A minibinder for an ATP-cone protein, mutation by mutation

A phenylalanine juts from a helix of our target, an ATP-cone domain-containing protein. With nearby methionines and a tyrosine, it forms a greasy patch bordered by charged side chains.

The target sequence is: MPGRAAAERIRKAIALVNEVADGAGDEEITPTEIAEAIRDCLELKEIEQGSNVRKYLGEALDAVSDGMPADFVAMTLYAALGALGESRPEL

Our starting design, a 65-residue minibinder with three helices, is: MSDEEVLKMTEKNVERIEKTHKSLKTKKKMLKFLYSLLEDMKDPEIKKKTRKEIEKLERKIEKMQ

Predicted complex (target, then binder):
């Protein structure tokens, strides 16, 4: 299901960002790796052009570029999930 | 995610940010995001709660200027 694939990829990006926010892992997660995960979401053709999902994914990418806290980036990605659920209420 | 679930996650993230990043710049970016979120929400009860969060942040920003 196309909406399921988008949700899964956004949640993967969120998990990556939350690892940074929590500071708990032995792994070194860079802003570049976070940006790549978000860009992978934007590559999904099932996410409609001009949609609120794409808007929030773009805001998440901008937040990474601006050096915003990981919790802020996570907040924008959760908004993307919210927008995805609004356009696909029966997921 | 529903509007309610988005707001709950947003409240959690705002609280964590407020504890660790106290700059005016960060508060203003959060405010801009919350207005964008408010515009997109459809549930009137959740919009009301989101507006209350916005008002709280606006008061904090005002006290810093």
């Amino acid at each position: 299901m196309p909406g399921r694939a988008a949700a899964e990829r956004i949640r993967k990006a969120i998990a990556l960002v939350n690892e940074v926010a929590d500071g708990a892992g032995d792994e070194e997660i860079t802003p570049t790796e976070i940006a790549e995960a978000i860009r992978d979401c934007l590559e999904l053709k099932e996410i409609e052009q001009g949609s609120n999902v794409r808007k929030y994914l773009g805001e998440a990418l901008d937040a990474v570029s601006d050096g915003m806290p990981a919790d802020f980036v996570a907040m924008t990605l959760y908004a993307a999930l919210g927008a995805l659920g609004e356009s696909r209420p029966e997921l | 995610m529903s509007d309610e679930e988005v707001l709950k996650m947003t409240e959690k993230n705002v609280e964590r940010i407020e504890k660790t990043h106290k700059s005016l710049k960060t508060k203003k970016k959060m405010l801009k995001f919350l207005y964008s979120l408010l515009e997109d929400m459809k549930d009137p009860e959740i919009k009301k709660k989101t507006r209350k969060e916005i008002e709280k942040l606006e008061r904090k920003i005002e006290k810093m200027q």

All structures and binding changes here come from computation, and none is measured.

That phenylalanine is target Phe72, which meets the binder's first and second helices. Each variant below adds mutations to the parent, meaning the best binder design so far.

Q: Does leucine in place of Val14, with arginine in place of Lys29, improve binding, or is it a liability?

A: It's a large predicted liability, so the parent stays. On the first helix, Val14 only grazes target Met75, while the longer leucine rests against it. On the second, arginine keeps lysine's salt bridge to target Asp66 and its packing against Met68 and Phe72. These contacts don't explain the drop.

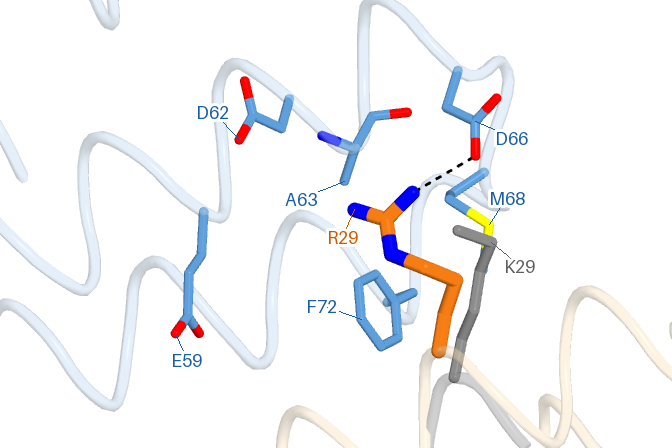
Arginine (orange) replaces Lys29 (gray), with target residues including Asp66, Met68 and Phe72 in blue. Throughout, dashed lines are the polar contacts of just the one model drawn; a bond that most other predictions lack is treated as absent in the text.

Q: Up, down or flat: where does binding go with threonine in place of Ile17 and arginine in place of Lys29?

A: Up, in the prediction, and this becomes the parent. The smaller threonine, on the first helix, trades target Asp71 and Phe72 for Pro69, while arginine again preserves lysine's contacts. Binder Asn13 now meets target Asp71, and binder Val14 and Met30 meet target Met75. The helices may settle more snugly, though neither mutation is tested alone.

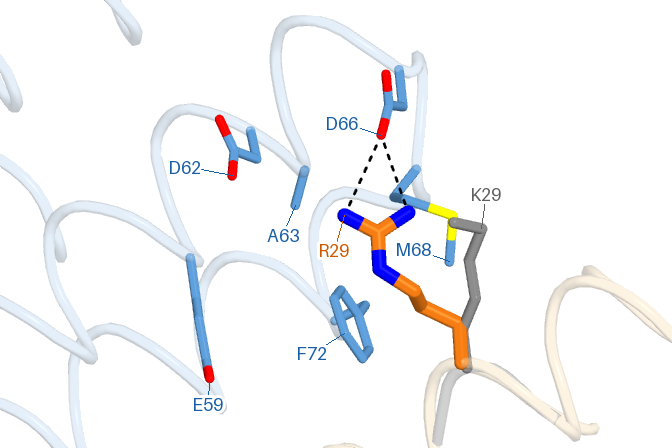
Arginine replaces Lys29 beside target Asp66, Met68 and Phe72.

Q: If built, would a variant with valine in place of Thr20 and glutamate in place of Lys56 beat the parent?

A: Probably not; it is predicted to fall far short. Neither position, on the first and third helices respectively, holds a lasting target contact before or after. Binder Asn13 and Thr17 lose their packing against target Asp71 and Pro69, so the harm may be indirect.

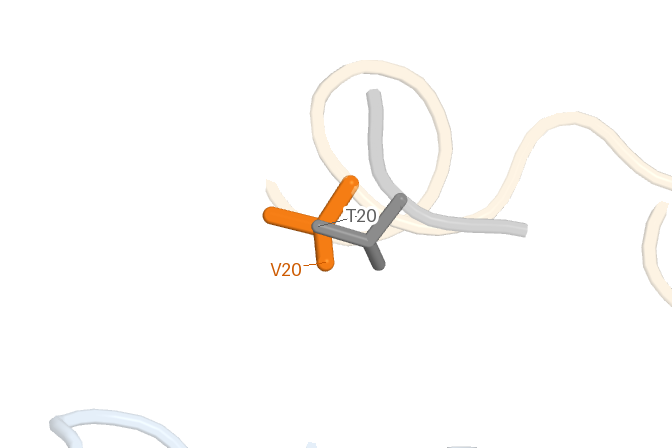
Valine replaces Thr20, with no target residue near enough to draw.

Q: How do histidine in place of Met1 and methionine in place of Arg29 affect affinity?

A: Predicted affinity decreases sharply. At the binder's tip, histidine gives up methionine's hold on target Tyr78 and Leu81. Met29 lies against target Asp62, Ala63, Asp66 and Met68, but has no charge for a salt bridge, plausibly a poor match for this acidic stretch. Binder Arg16 also loses its links to target Ala21 and Asp22.

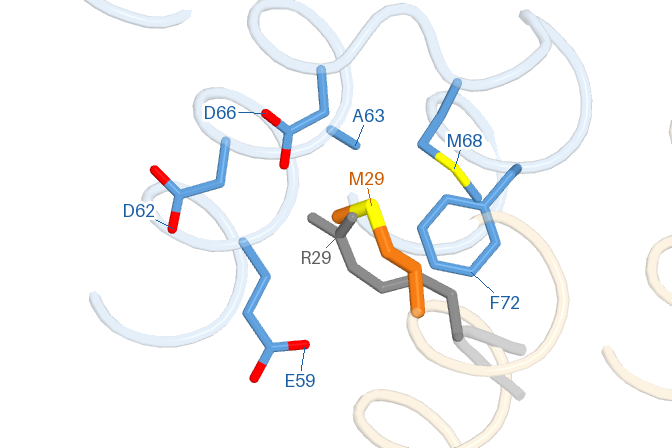
Methionine replaces Arg29 near target Asp62, Ala63, Asp66 and Met68.

Q: Do glutamine in place of Met9 and aspartate in place of His21 damage the interface?

A: No, binding is predicted to benefit, and both mutations carry forward. Gln9, on the first helix, still leans on target Tyr78, and Asp21, in the following loop, still touches target Pro69. The gains lie elsewhere: binder Thr17 hydrogen-bonds to the backbone of target Phe72, and binder Thr20 reaches target Pro69. Better seating of this helix end may explain the result.

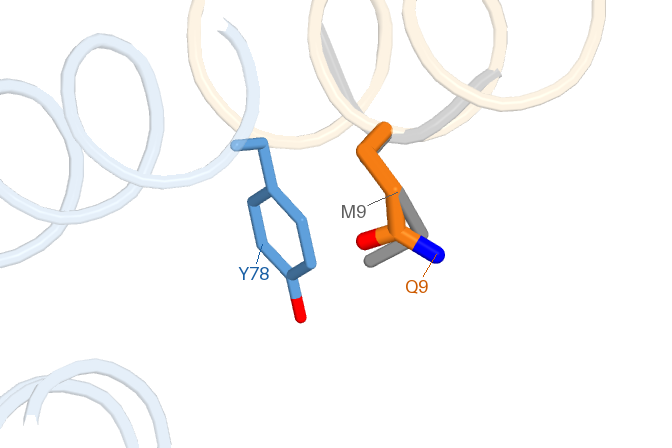
Glutamine replaces Met9 next to target Tyr78.

Q: Any binding benefit from glutamate in place of Asp21 and asparagine in place of Arg29?

A: None; the pair is a major predicted liability. The variant cannot be placed reliably on the target, so its contacts are unknown. In the parent, Asp21 touches target Pro69 and Arg29 pairs with target Asp66, a salt bridge that a short, neutral asparagine could not supply.

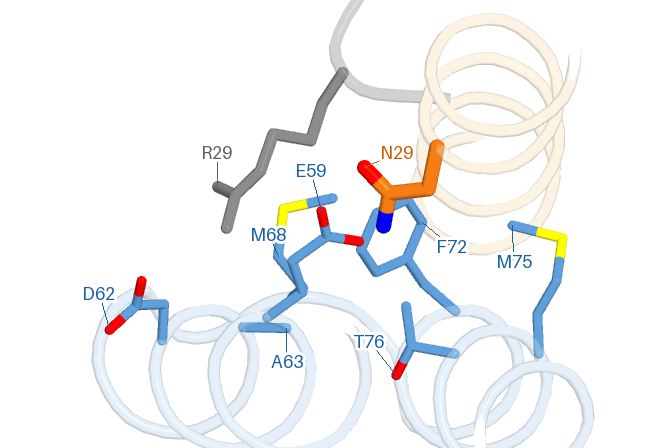
Asparagine replaces Arg29 near target Met68 and Phe72, with the variant laid onto the parent's pose.

Q: Do lysine in place of Thr20 and glutamate in place of Lys48 help binding or hurt it?

A: Neither; the prediction is about neutral, and the parent stays. Where threonine touches target Pro69, lysine reaches Asp71 for a salt bridge and the backbone of Ala21 for a hydrogen bond. Binder Asn13 loses its own hydrogen bond to that aspartate, perhaps cancelling the gain. Position 48, on the third helix, stays out of the interface.

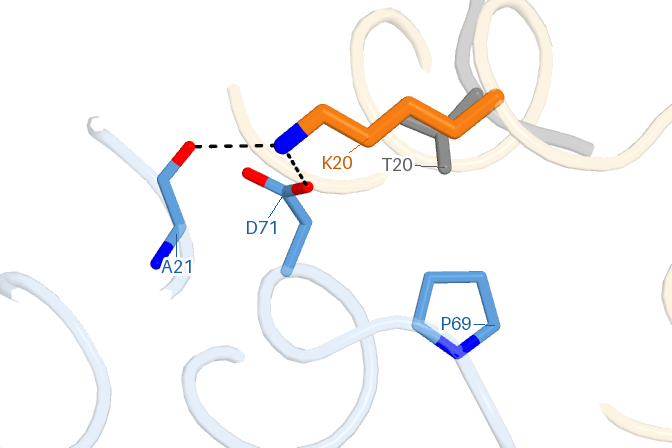
Lysine replaces Thr20 among target Ala21, Pro69 and Asp71.

Q: Is binding up, down or flat with lysine in place of Phe33 and asparagine in place of Asp40?

A: Far down, as modelled. On the second helix, Phe33 nestles among target Tyr56, Phe72, Met75, Thr76 and Ala79, of which lysine keeps only Phe72. Further along, Asn40 loses aspartate's salt bridge to target Lys55 and hydrogen bond to Tyr56. Adding charge to a greasy patch and removing it from an ion pair could both be costly.

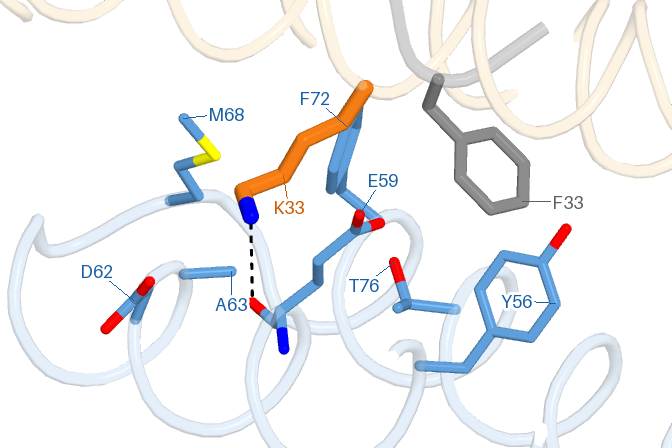
Lysine replaces Phe33 near target Tyr56, Phe72 and Thr76.

Q: Would a variant with tyrosine in place of both Met30 and Phe33 outdo the parent?

A: Probably not; it is expected to bind far worse, and no trustworthy bound arrangement emerges. Both original side chains press on target Phe72 from the second helix. Tyrosines bring extra bulk and hydroxyls that need partners, which this patch may not accommodate.

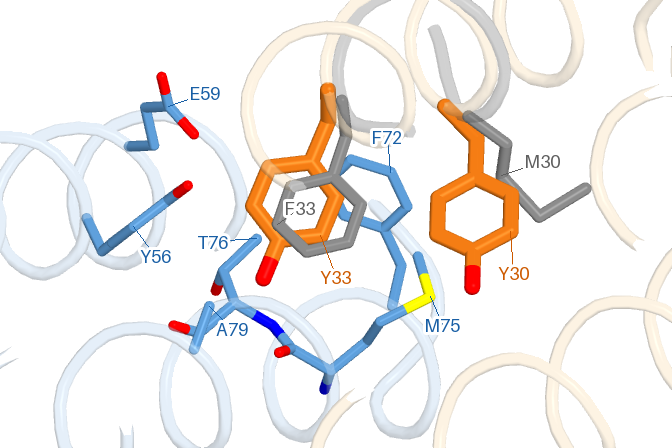
Tyrosines replace Met30 and Phe33 near target Tyr56, Phe72 and Met75, with the variant laid onto the parent's pose.

Q: What happens to affinity with phenylalanine in place of Leu37 and tyrosine in place of Asp40?

A: Computed affinity falls steeply. Leu37, on the second helix, only brushes target Tyr56 and Ala79, and the larger ring merely brushes Tyr56. Tyr40 lies against target Tyr56 and hydrogen-bonds to the backbone of Gly82 and Ala83, but forfeits the salt bridge to Lys55. The new bonds may be a poor exchange.

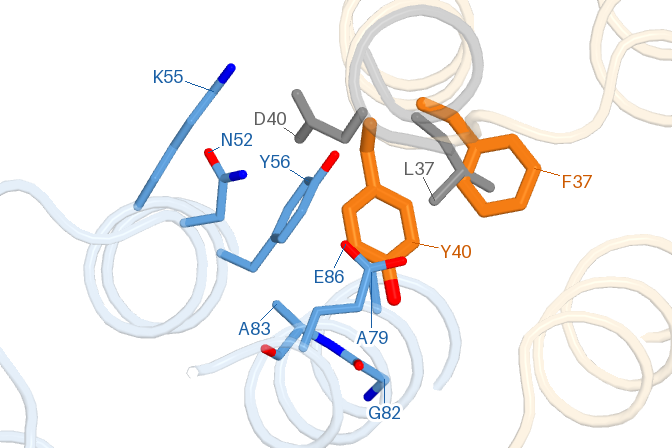
Phenylalanine and tyrosine replace Leu37 and Asp40 near target Lys55, Tyr56, Gly82 and Ala83.

Q: Would phenylalanine in place of Val14 and isoleucine in place of Asp21 harm the interface?

A: Yes, predicted binding suffers badly. The positions keep their respective target partners, Met75 and Pro69. However, binder Thr10 and Thr17 lose those same partners, and binder Met1 leaves target Leu81. Despite some new contacts elsewhere, the bulkier side chains may be crowding out their neighbours.

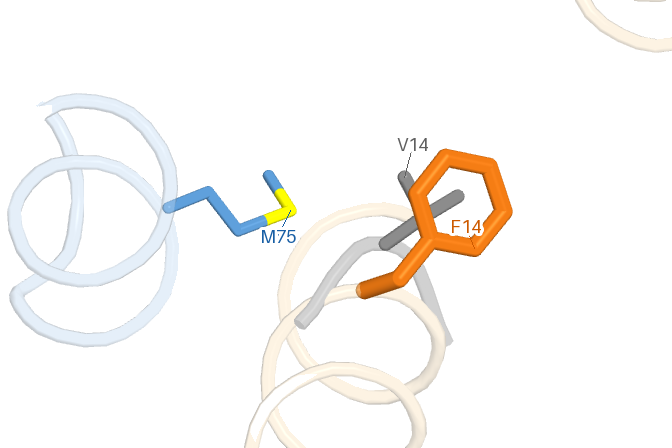
Phenylalanine replaces Val14 beside target Met75.

Q: Is anything gained from asparagine in place of Arg16 and glutamine in place of Asp40?

A: No, the model predicts a heavy loss. Arg16, on the first helix, forms salt bridges with target Asp22 and Asp71, whereas asparagine manages only a hydrogen bond to Asp71. Gln40 still bonds to target Tyr56 but loses Lys55. The binder also shifts position, suggesting that these charges help hold it in register.

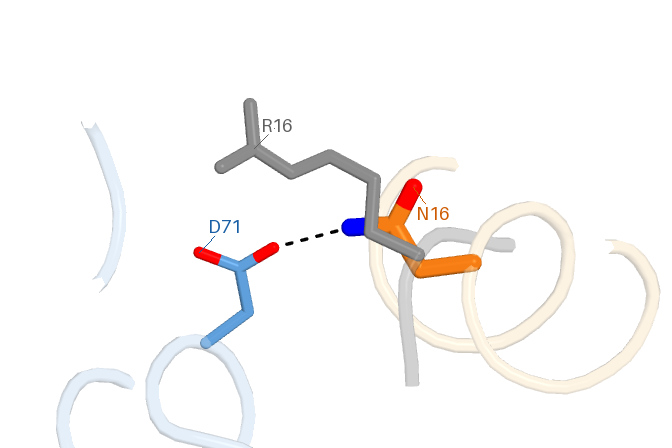
Asparagine replaces Arg16 beside target Asp71, with the parent laid onto the new pose.

Q: Are tyrosine in place of Arg16 and histidine in place of Phe33 an improvement or a liability?

A: A severe predicted liability, with a placement too uncertain to read contacts from. Tyrosine cannot reproduce arginine's salt bridges to the target's aspartates, and histidine is smaller and more polar than the ring it replaces beside target Phe72. Either could be responsible.

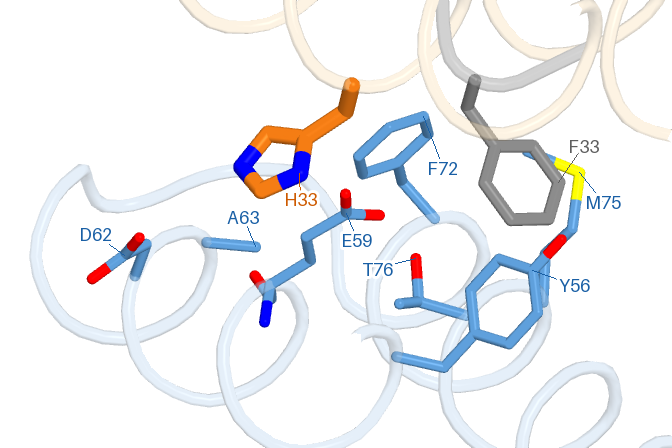
Histidine replaces Phe33 near target Tyr56, Phe72 and Met75.

Q: Does binding rise, fall or stay flat with tryptophan in place of Val6 and tyrosine in place of Asp40?

A: It is predicted to fall a long way. Val6, early in the first helix, hardly reaches the target, while tryptophan engages its Tyr78, Arg88 and Leu91. Tyr40 abandons target Lys55 and Tyr56 for Asn52 and Leu91, and binder Ser36 also loses its bond to that lysine. Contacts with the target's tail apparently fail to compensate.

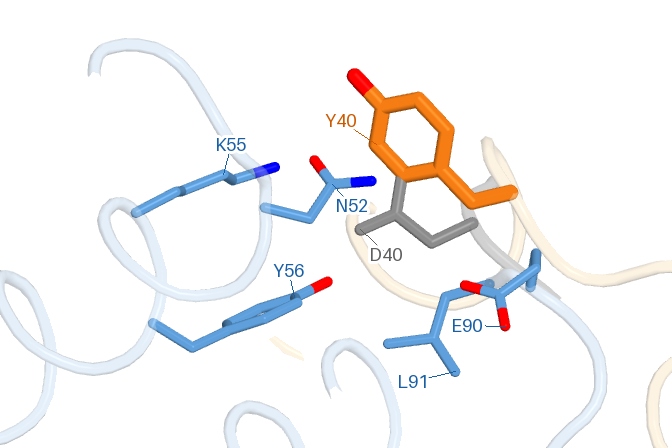
Tyrosine replaces Asp40 near target Asn52, Lys55, Tyr56 and Leu91.

Q: Built with tryptophan in place of Asn13 and asparagine in place of Thr17, would the binder beat its parent?

A: Probably not; modelled binding is much weaker. On the first helix, Trp13 keeps a hydrogen bond to target Asp71 but loses asparagine's packing against Asp71 and Met75. Asn17 lets go of target Pro69 and Phe72. Binder Thr10 and Val14 also come off target Met75, as though the large ring props the helix away.

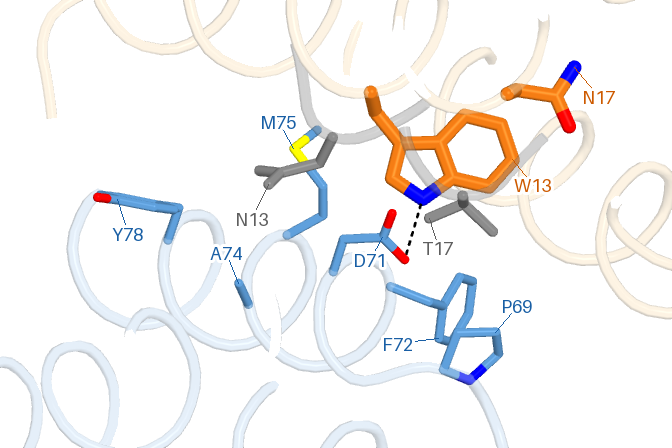
Tryptophan and asparagine replace Asn13 and Thr17 near target Pro69, Asp71, Phe72 and Met75.

Q: What is the effect on affinity of leucine in place of both Phe33 and Lys42?

A: No discernible effect is predicted, so the parent stays. Leu33 keeps phenylalanine's target partners except Ala79, which binder Leu37 picks up. In the loop after the second helix, Leu42 drops lysine's contact with target Glu86. This suggests that position 33 needs hydrophobic bulk more than an aromatic ring.

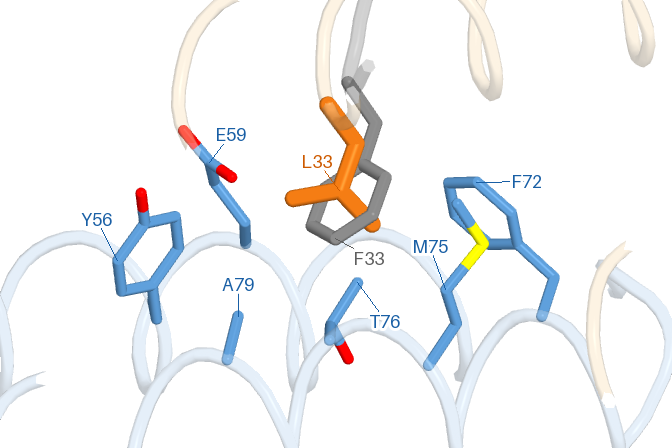
Leucine replaces Phe33 among target Tyr56, Phe72, Met75 and Thr76.

The best design overall carries glutamine in place of Met9, threonine in place of Ile17, aspartate in place of His21 and arginine in place of Lys29. It is predicted to bind far better than the start, with a confidently modelled interface.

Its sequence is: MSDEEVLKQTEKNVERTEKTDKSLKTKKRMLKFLYSLLEDMKDPEIKKKTRKEIEKLERKIEKMQ

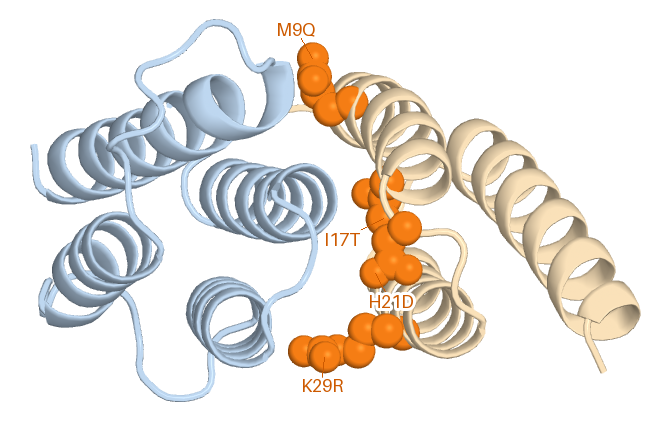
The final complex shows the target in pale blue, the binder in pale orange and the side chains changed from the start as orange spheres.

So what does this target want? Mutations come in pairs here, so lessons about single positions are inferences. The predictions favor a hydrophobic centre, with phenylalanine or leucine at binder position 33 and Met30 alongside it on target Phe72. Around that, they favor complementary charges: binder Arg16 facing target Asp22 and Asp71, binder Arg29 facing target Asp66, and binder Asp40 facing target Lys55. Compact side chains at binder Asn13, Val14, Thr17 and Asp21 appear to suit the target surface from Pro69 to Met75, while binder Met1 and Gln9 cover target Tyr78.

The predictions disfavor polar or charged replacements at position 33, extra bulk at 13 or 14, and neutral residues at 16, 29 or 40, even when the variant picks up new contacts in exchange.